Side-chain replacements in a minibinder for a PadR family regulator

The target was a DNA-binding transcriptional regulator of the PadR family, from Halobacteria.

Target sequence: MSEVFFNLTGFQRDLLYVIADLQQPSGQSVKDAYEISSNAEISDARLYPNLDTLVDEGLLEKGNLDRRTNFYSITERGVEALGTRRTWEDKLLQTEEDQNSIPVSNRS

Starting binder sequence: QNIDGLTPAERAEFEAALRGFRRDLEEAKAAGEHPDNVSYTPVGKVLRRAGYHLNLKALKRLVEEELAAQ

Here is the predicted structure of the unmutated complex.
Amino acid sequence: MSEVFFNLTGFQRDLLYVIADLQQPSGQSVKDAYEISSNAEISDARLYPNLDTLVDEGLLEKGNLDRRTNFYSITERGVEALGTRRTWEDKLLQTEEDQNSIPVSNRS
Amino acid sequence: QNIDGLTPAERAEFEAALRGFRRDLEEAKAAGEHPDNVSYTPVGKVLRRAGYHLNLKALKRLVEEELAAQ
Repeated sequence: MSEVFFNLTGFQRDLLYVIADLQQPSGQSVKDAYEISSNAEISDARLYPNLDTLVDEGLLEKGNLDRRTNFYSITERGVEALGTRRTWEDKLLQTEEDQNSIPVSNRS
Repeated sequence: QNIDGLTPAERAEFEAALRGFRRDLEEAKAAGEHPDNVSYTPVGKVLRRAGYHLNLKALKRLVEEELAAQ
């Protein structure tokens, strides 16, 4: 059970979903996707410390696209945390019956 | 995505945002930066104000098609 996901802020959870959807985004792509979807602006000063927290928790990994560009990828632990949370949310909202759950689609 | 419904004023704003994006893309290429470092938010905001609510994937596709048509 991924206790870590219940300790995340809503913003951190949103970032995790955005990165899972984009697969291997740069920080700028994460920012764009979040701002476009939420119709809200976020600063780099808010974004990057939260991405670093998610990396430190083992939910994201950070790498290089090239020498000057970093990327973020969701880890297997991160995918499992989202799946666990989604199942819990579905039970509370009664949108699916509990079963041997598998994560809902991880592609757009 | 079909944006034929833009008013002339909205079209002008969209085209201005698109020119800015193209310039930013050319600058990133010249600097050896990955194109994913160029922000789509300015274009996305113009389209949102005009009533077009696109996610990033759809927005990237639209921008790519518009740039190729020029």

All structures and outcomes came from computing and comparing predicted complexes, and none was measured.

The first trial made the replacement L56Y in the binder's third helix, after which the complex showed greatly improved predicted binding. Leucine had rested against target residues L22, S29, D32 and A33. Tyrosine kept these contacts, reached the target's I36 and formed a hydrogen bond with its S29. The larger ring probably covered this helical surface more fully, although its contribution could not be separated from that of the hydroxyl. L56Y was carried forward.

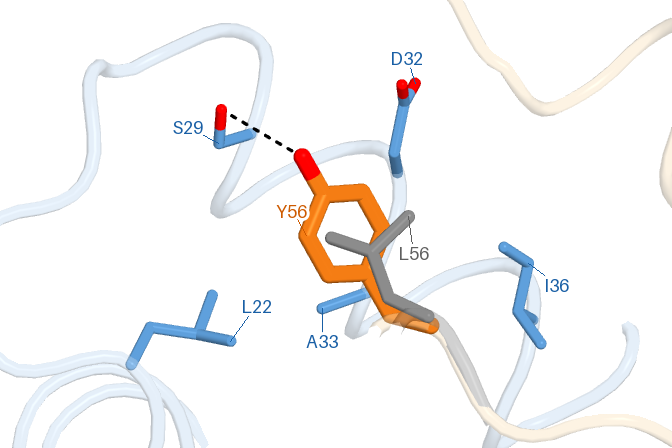
L56Y beside target residues L22, S29, D32, A33 and I36, with the old side chain in gray, the new one in orange and the target's residues in blue. These views use one predicted model apiece and draw its polar contacts as dashes; the text counts only contacts that most of the models share.

What V38T/S39H did was sharply reduce predicted binding. In the loop before the binder's second helix, V38 had only grazed the target's Q28 and D32, while S39 had hydrogen-bonded to that aspartate. The variant could not be placed reliably on the target. Exchanging a small hydroxyl-bearing side chain for a ring may have disrupted the bond, but either replacement could have contributed.

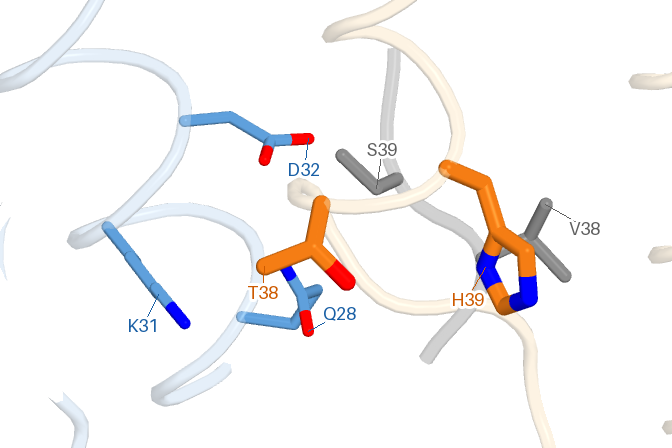
V38T/S39H laid onto the earlier design's pose, near target residues Q28, K31 and D32.

The Y40N/K57Y variant was classed by prediction as strongly affinity-reducing. Y40, in the second helix, had made a backbone hydrogen bond to the target's D32. K57, in the third, had lain against target residues D21 and L22, forming both a salt bridge with D21 and a hydrogen bond to its backbone. Tyrosine could not supply that positive charge, a plausible cost, but no dependable arrangement emerged and the two effects remained entangled.

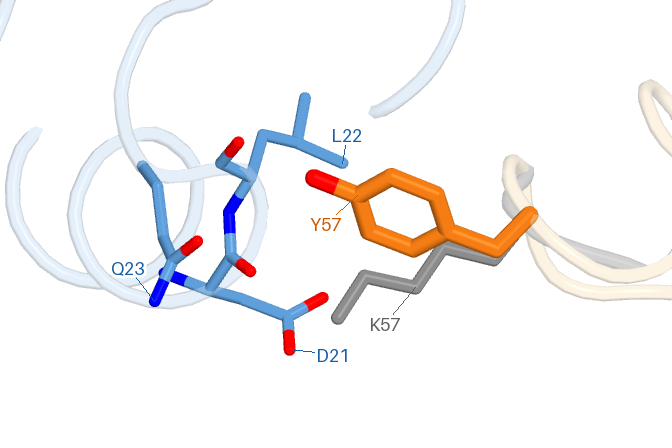
K57Y superimposed on the earlier design's pose, with target residues D21, L22 and Q23.

The binder was next changed by S39N alone, and what followed was a large predicted impairment. The loop serine had hydrogen-bonded to the target's D32, whereas with asparagine the position of the whole binder became uncertain. Asparagine can also donate a hydrogen bond, so the site appeared to depend on the short reach or particular geometry of serine as well as its polarity.

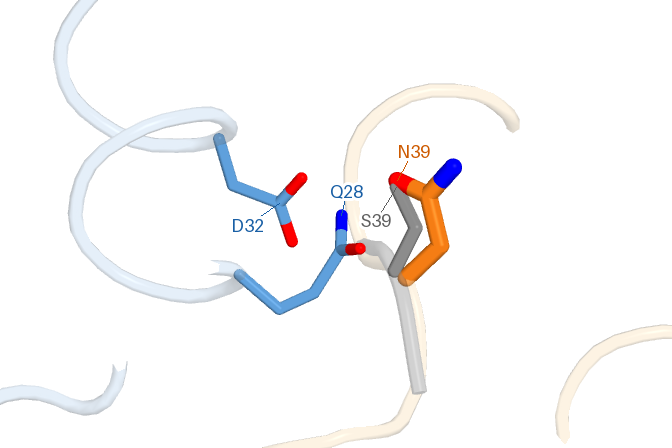
S39N with target residues Q28 and D32.

The predicted affinity of the D36P variant, set against the best design so far, came out far behind. In the same binder loop, D36 had made a backbone hydrogen bond to the target's S26 and leaned on its F71; proline made no lasting contact. The binder's H34 lost touch with target residues L65 and T69, and the binder's N37 traded a hydrogen bond to target T69 for one to S26, also meeting Q28. Proline's constrained backbone may have reshaped the loop.

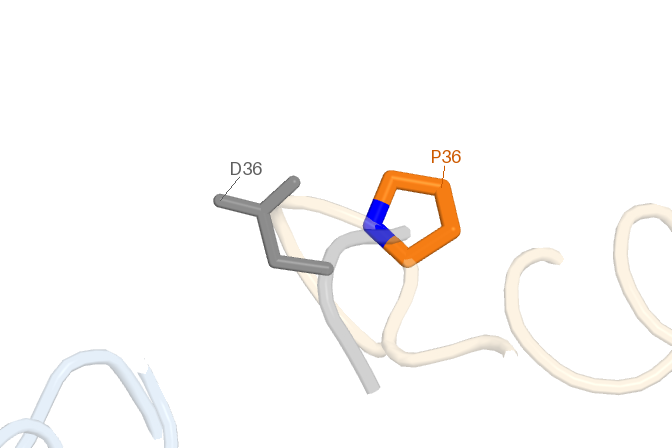
D36P, with the old binder laid onto the new pose and no target residue near enough to be drawn.

Y56A/L59D was predicted to leave the binder holding the target much less tightly. Both positions lay in the third helix, where Y56 had covered the target patch running from L22 to I36 and L59 had also touched target I36. The variant found no well-defined placement. Removing the ring and putting a charge beside a nonpolar surface were both likely liabilities.

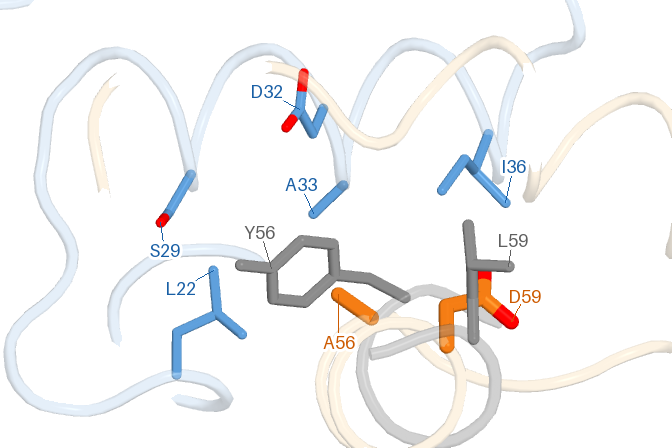
Y56A/L59D with target residues L22, S29, D32, A33 and I36.

Following D36M, the modelled complex showed severely impaired binding. Methionine preserved the loop's backbone hydrogen bond to the target's S26 and lay against target P25, S26 and L65 in place of F71. These contacts did not account for so large a decline. Taken with D36P, the result suggested that aspartate itself mattered, perhaps through its charge or its influence on loop shape.

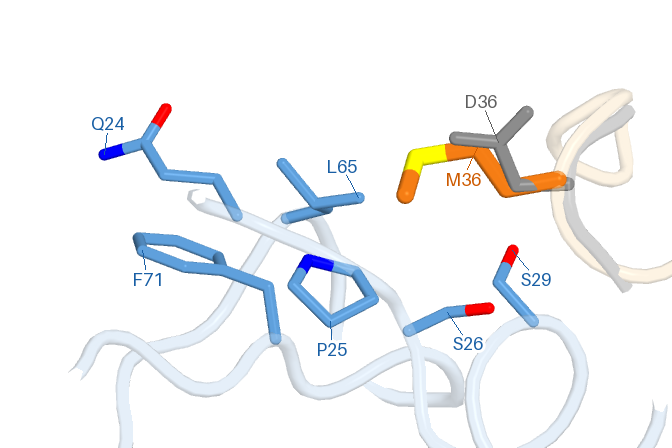
D36M among target residues P25, S26, L65 and F71.

The effect of T41I/K45N, in the second helix, was to boost predicted binding. Threonine had hydrogen-bonded to the target's D32 and E35, whereas isoleucine packed against its D32 and I36. Asparagine gave up the salt bridge from K45 to target E41 and found no regular partner, and the binder's R48 ceased to rest on target N39. Nonpolar packing may have outweighed the lost polar contacts, although neither replacement was tested alone. Both joined L56Y in the best design so far.

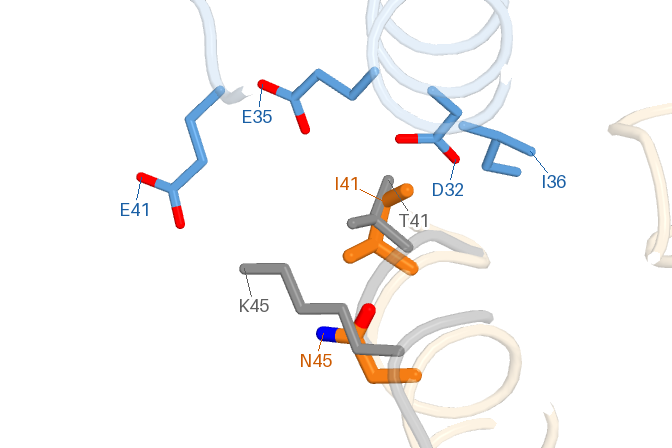
T41I/K45N with target residues D32, E35, I36 and E41.

Prediction placed N55F/Y56D in the strongly affinity-reducing class. N55, in the loop before the third helix, had made only glancing contact with the target's I36, while Y56 had spread across the adjoining patch. No trustworthy pose was obtained. Aspartate at binder position 56 would both remove the ring and bring a negative charge near the target's D32, a likely explanation that left the role of N55F unknown.

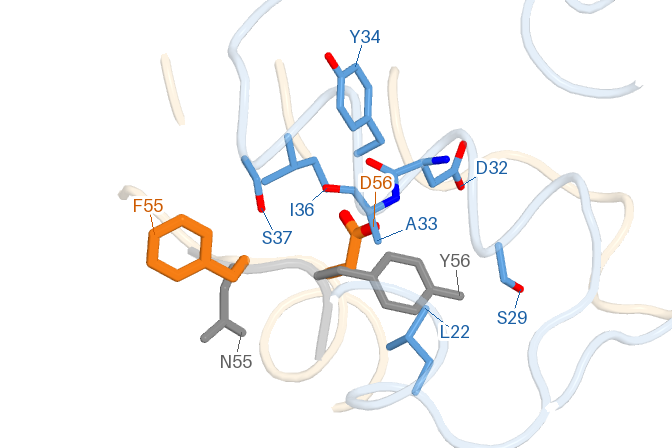
N55F/Y56D laid onto the earlier design's pose, near target residues L22, S29, D32, A33 and I36.

When the binder was changed by K57N, a large loss of predicted binding followed. The shorter, neutral side chain merely brushed the target's D21 and L22, without lysine's salt bridge or its hydrogen bond to the D21 backbone. The binder's R48 gained packing and a hydrogen bond at target N39, but this did not compensate. The single replacement pointed to a need for lysine's length and charge on this part of the third helix.

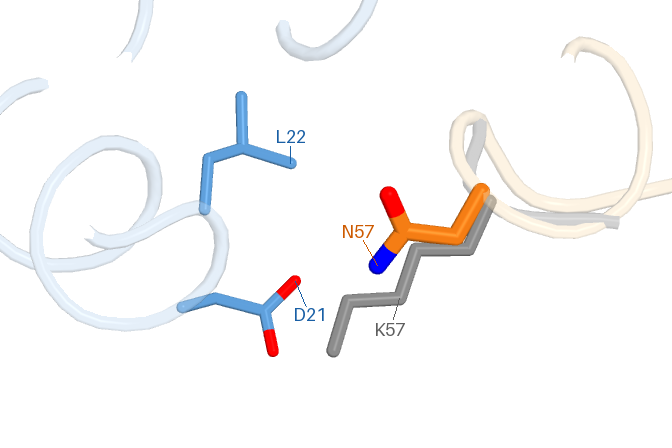
K57N beside target residues D21 and L22, with the old binder laid onto the new pose.

Against the best design so far, the computed affinity of H34A/D36H fell far behind. The binder's H34 had lain on target T69 and F71; alanine instead touched target L65 and made a backbone hydrogen bond to D66. The new H36 retained aspartate's contacts with target S26 and F71, and the binder's E33 gained a salt bridge to target R68. The contacts offered no clear explanation, though the outcome again fitted a preference for aspartate in this loop.

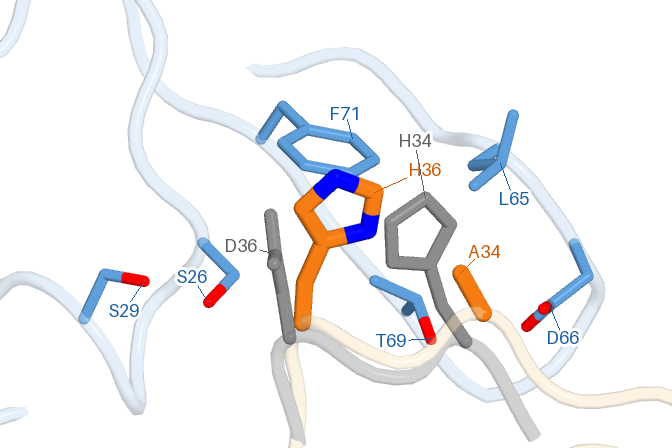
H34A/D36H with target residues S26, L65, D66, T69 and F71.

V38L left the binder, by prediction, binding less tightly. Valine and leucine alike only skimmed the target's Q28 and D32, so the contacts did not reveal the cause. Valine, which branches close to the backbone, may have better supported the loop conformation beside the binder's S39.

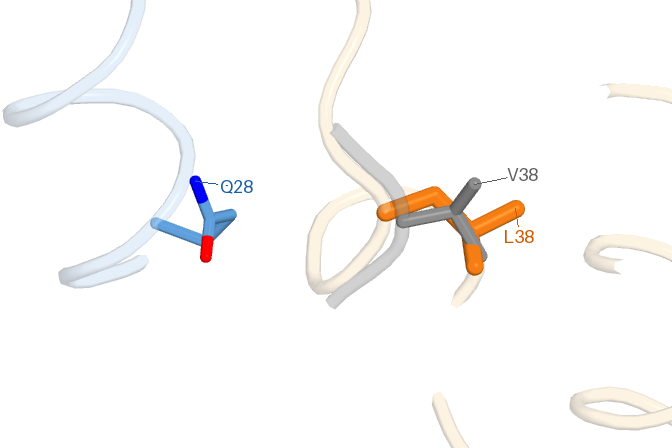
V38L next to target residue Q28.

After A31W/K57W, the complex showed much poorer predicted binding. A31, in the first helix, had made a backbone hydrogen bond to the target's R68, and K57 had paired with the target's D21. With the two tryptophans, no reliable binding arrangement was found. Loss of the lysine's charge fitted the earlier trials at position 57, while added bulk at position 31 may have imposed its own cost.

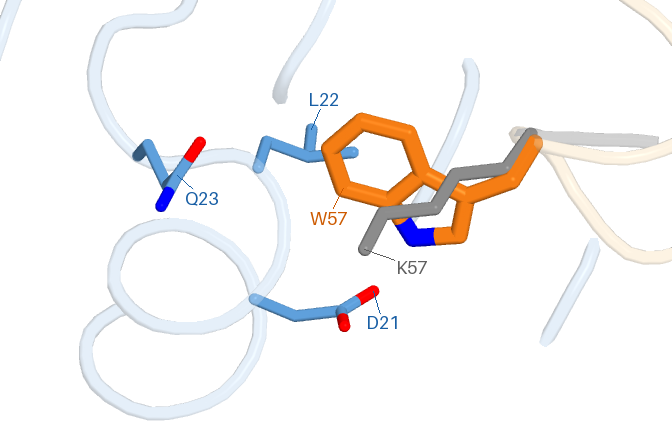
K57W superimposed on the earlier design's pose, near target residues D21, L22 and Q23.

What I41Y did was lower the expected affinity. Isoleucine had sat against the target's D32 and I36, whereas tyrosine extended from the second helix to target E35, I36 and E41, leaving D32. The binder's R48 gained contacts with target N39, and its L59 with target I36, without making up the difference. A compact aliphatic side chain seemed to fit here better than a long aromatic one.

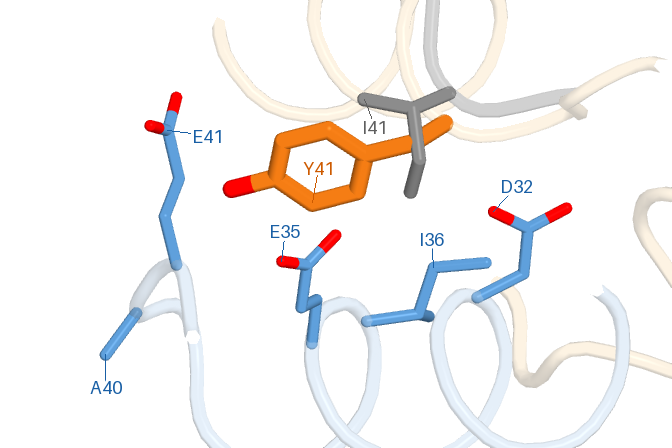
I41Y with target residues D32, E35, I36 and E41.

The D36Y/I41Y variant was classified as strongly affinity-reducing in the predictions. Y41 made the same contacts as in the preceding trial. In the loop, Y36 kept the backbone hydrogen bond to target S26, lay against target P25, S26 and L65, and bonded to the backbone of target Q24. The binder's E33 paired with target R68, while its H34 lost target F71. Since I41Y alone had cost less, replacing D36 probably added to the damage despite the new contacts.

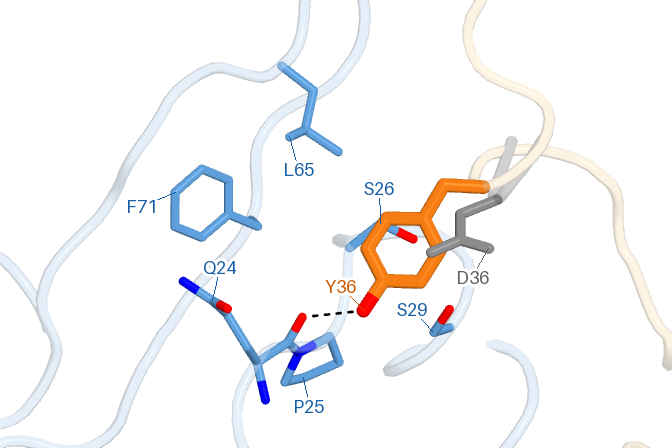
D36Y among target residues Q24, P25, S26, L65 and F71.

The binder was then changed by Y56R, and the predicted consequence was a severe impairment of binding. Tyrosine had covered target L22, S29, D32, A33 and I36, but the arginine variant had no settled position. Although arginine could in principle pair with the target's D32, this partly nonpolar patch appeared to favor an uncharged ring over a flexible, charged chain.

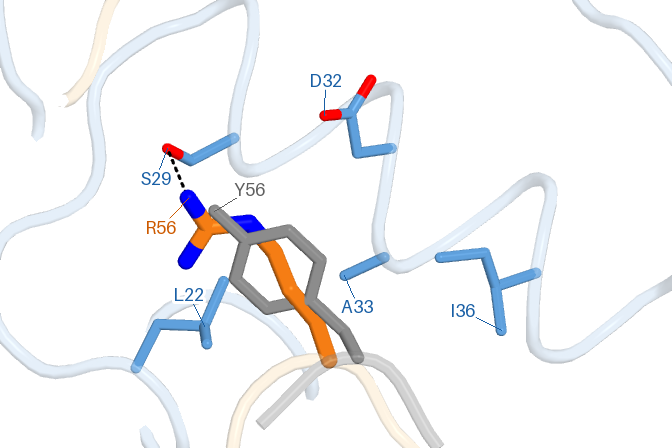
Y56R with target residues L22, S29, D32, A33 and I36.

The modelled affinity of H34Y/R48N came out far below that of the best design so far. In the loop, histidine had touched the target's T69 and F71, while tyrosine touched its L65 and T69. In the second helix, R48 had scarcely reached target N39, and asparagine had no persistent partner. Losing the F71 contact may have mattered, but these modest shifts did not explain the size of the effect.

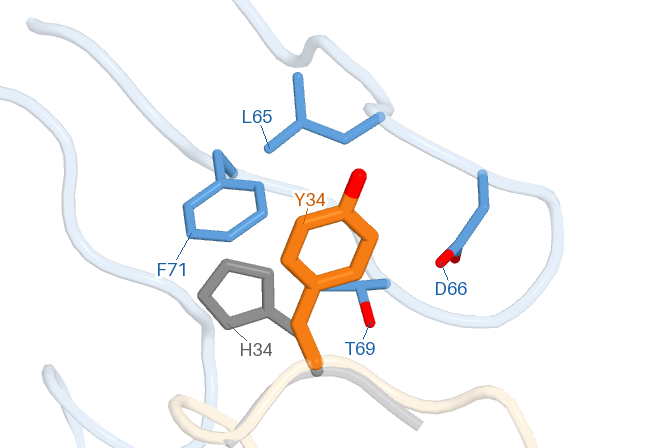
H34Y beside target residues L65, D66, T69 and F71.

G44A/Y56F was predicted to leave the binder holding the target more tightly. Glycine in the second helix had made no stable contact, whereas alanine's methyl group met the target's I36. Phenylalanine kept all of tyrosine's packing while losing the hydrogen bond to target S29, and the binder's E33 gained a salt bridge to target R68. The hydroxyl thus appeared dispensable in this setting, though the gain could not be assigned to either replacement. Both were kept.

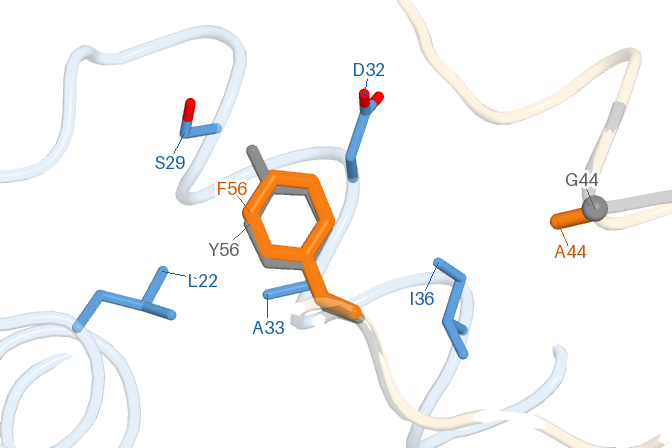
G44A/Y56F with target residues L22, S29, D32, A33 and I36.

The best design overall carried T41I/G44A/K45N/L56F. Its interface was modelled with confidence, and its predicted binding was far better than that of the starting design.

Final binder sequence: QNIDGLTPAERAEFEAALRGFRRDLEEAKAAGEHPDNVSYIPVANVLRRAGYHLNFKALKRLVEEELAAQ

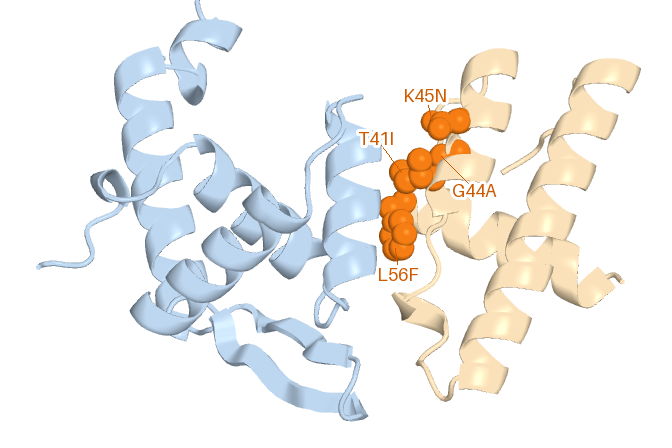
The whole final complex, with the target in pale blue, the binder in pale orange and the side chains that differ from the start as orange spheres.

The predictions favored a binder that covered the target's helical patch of L22, S29, D32, A33 and I36 with uncharged side chains of suitable size. That meant an aromatic ring at binder position 56 and, on the evidence of paired replacements, isoleucine at 41 and alanine at 44, all converging on target I36. Around this core they favored specific polar partners: lysine at binder position 57 for target D21, and serine at 39, together with the backbone at 40, for target D32. In the binder's loop they favored retaining V38, D36 beside target S26, and H34 against target L65, T69 and F71, although H34 was never replaced alone. The binder's A31 and E33 completed the interface at target R68.

The changes to avoid, by the same predictions, were a charged or very small residue at binder position 56, loss of the lysine at 57, a larger side chain at 39, tyrosine at 41, and every tested substitute for aspartate at 36. Additional contacts were a poor guide on their own, since several variants gained them and still lost predicted affinity.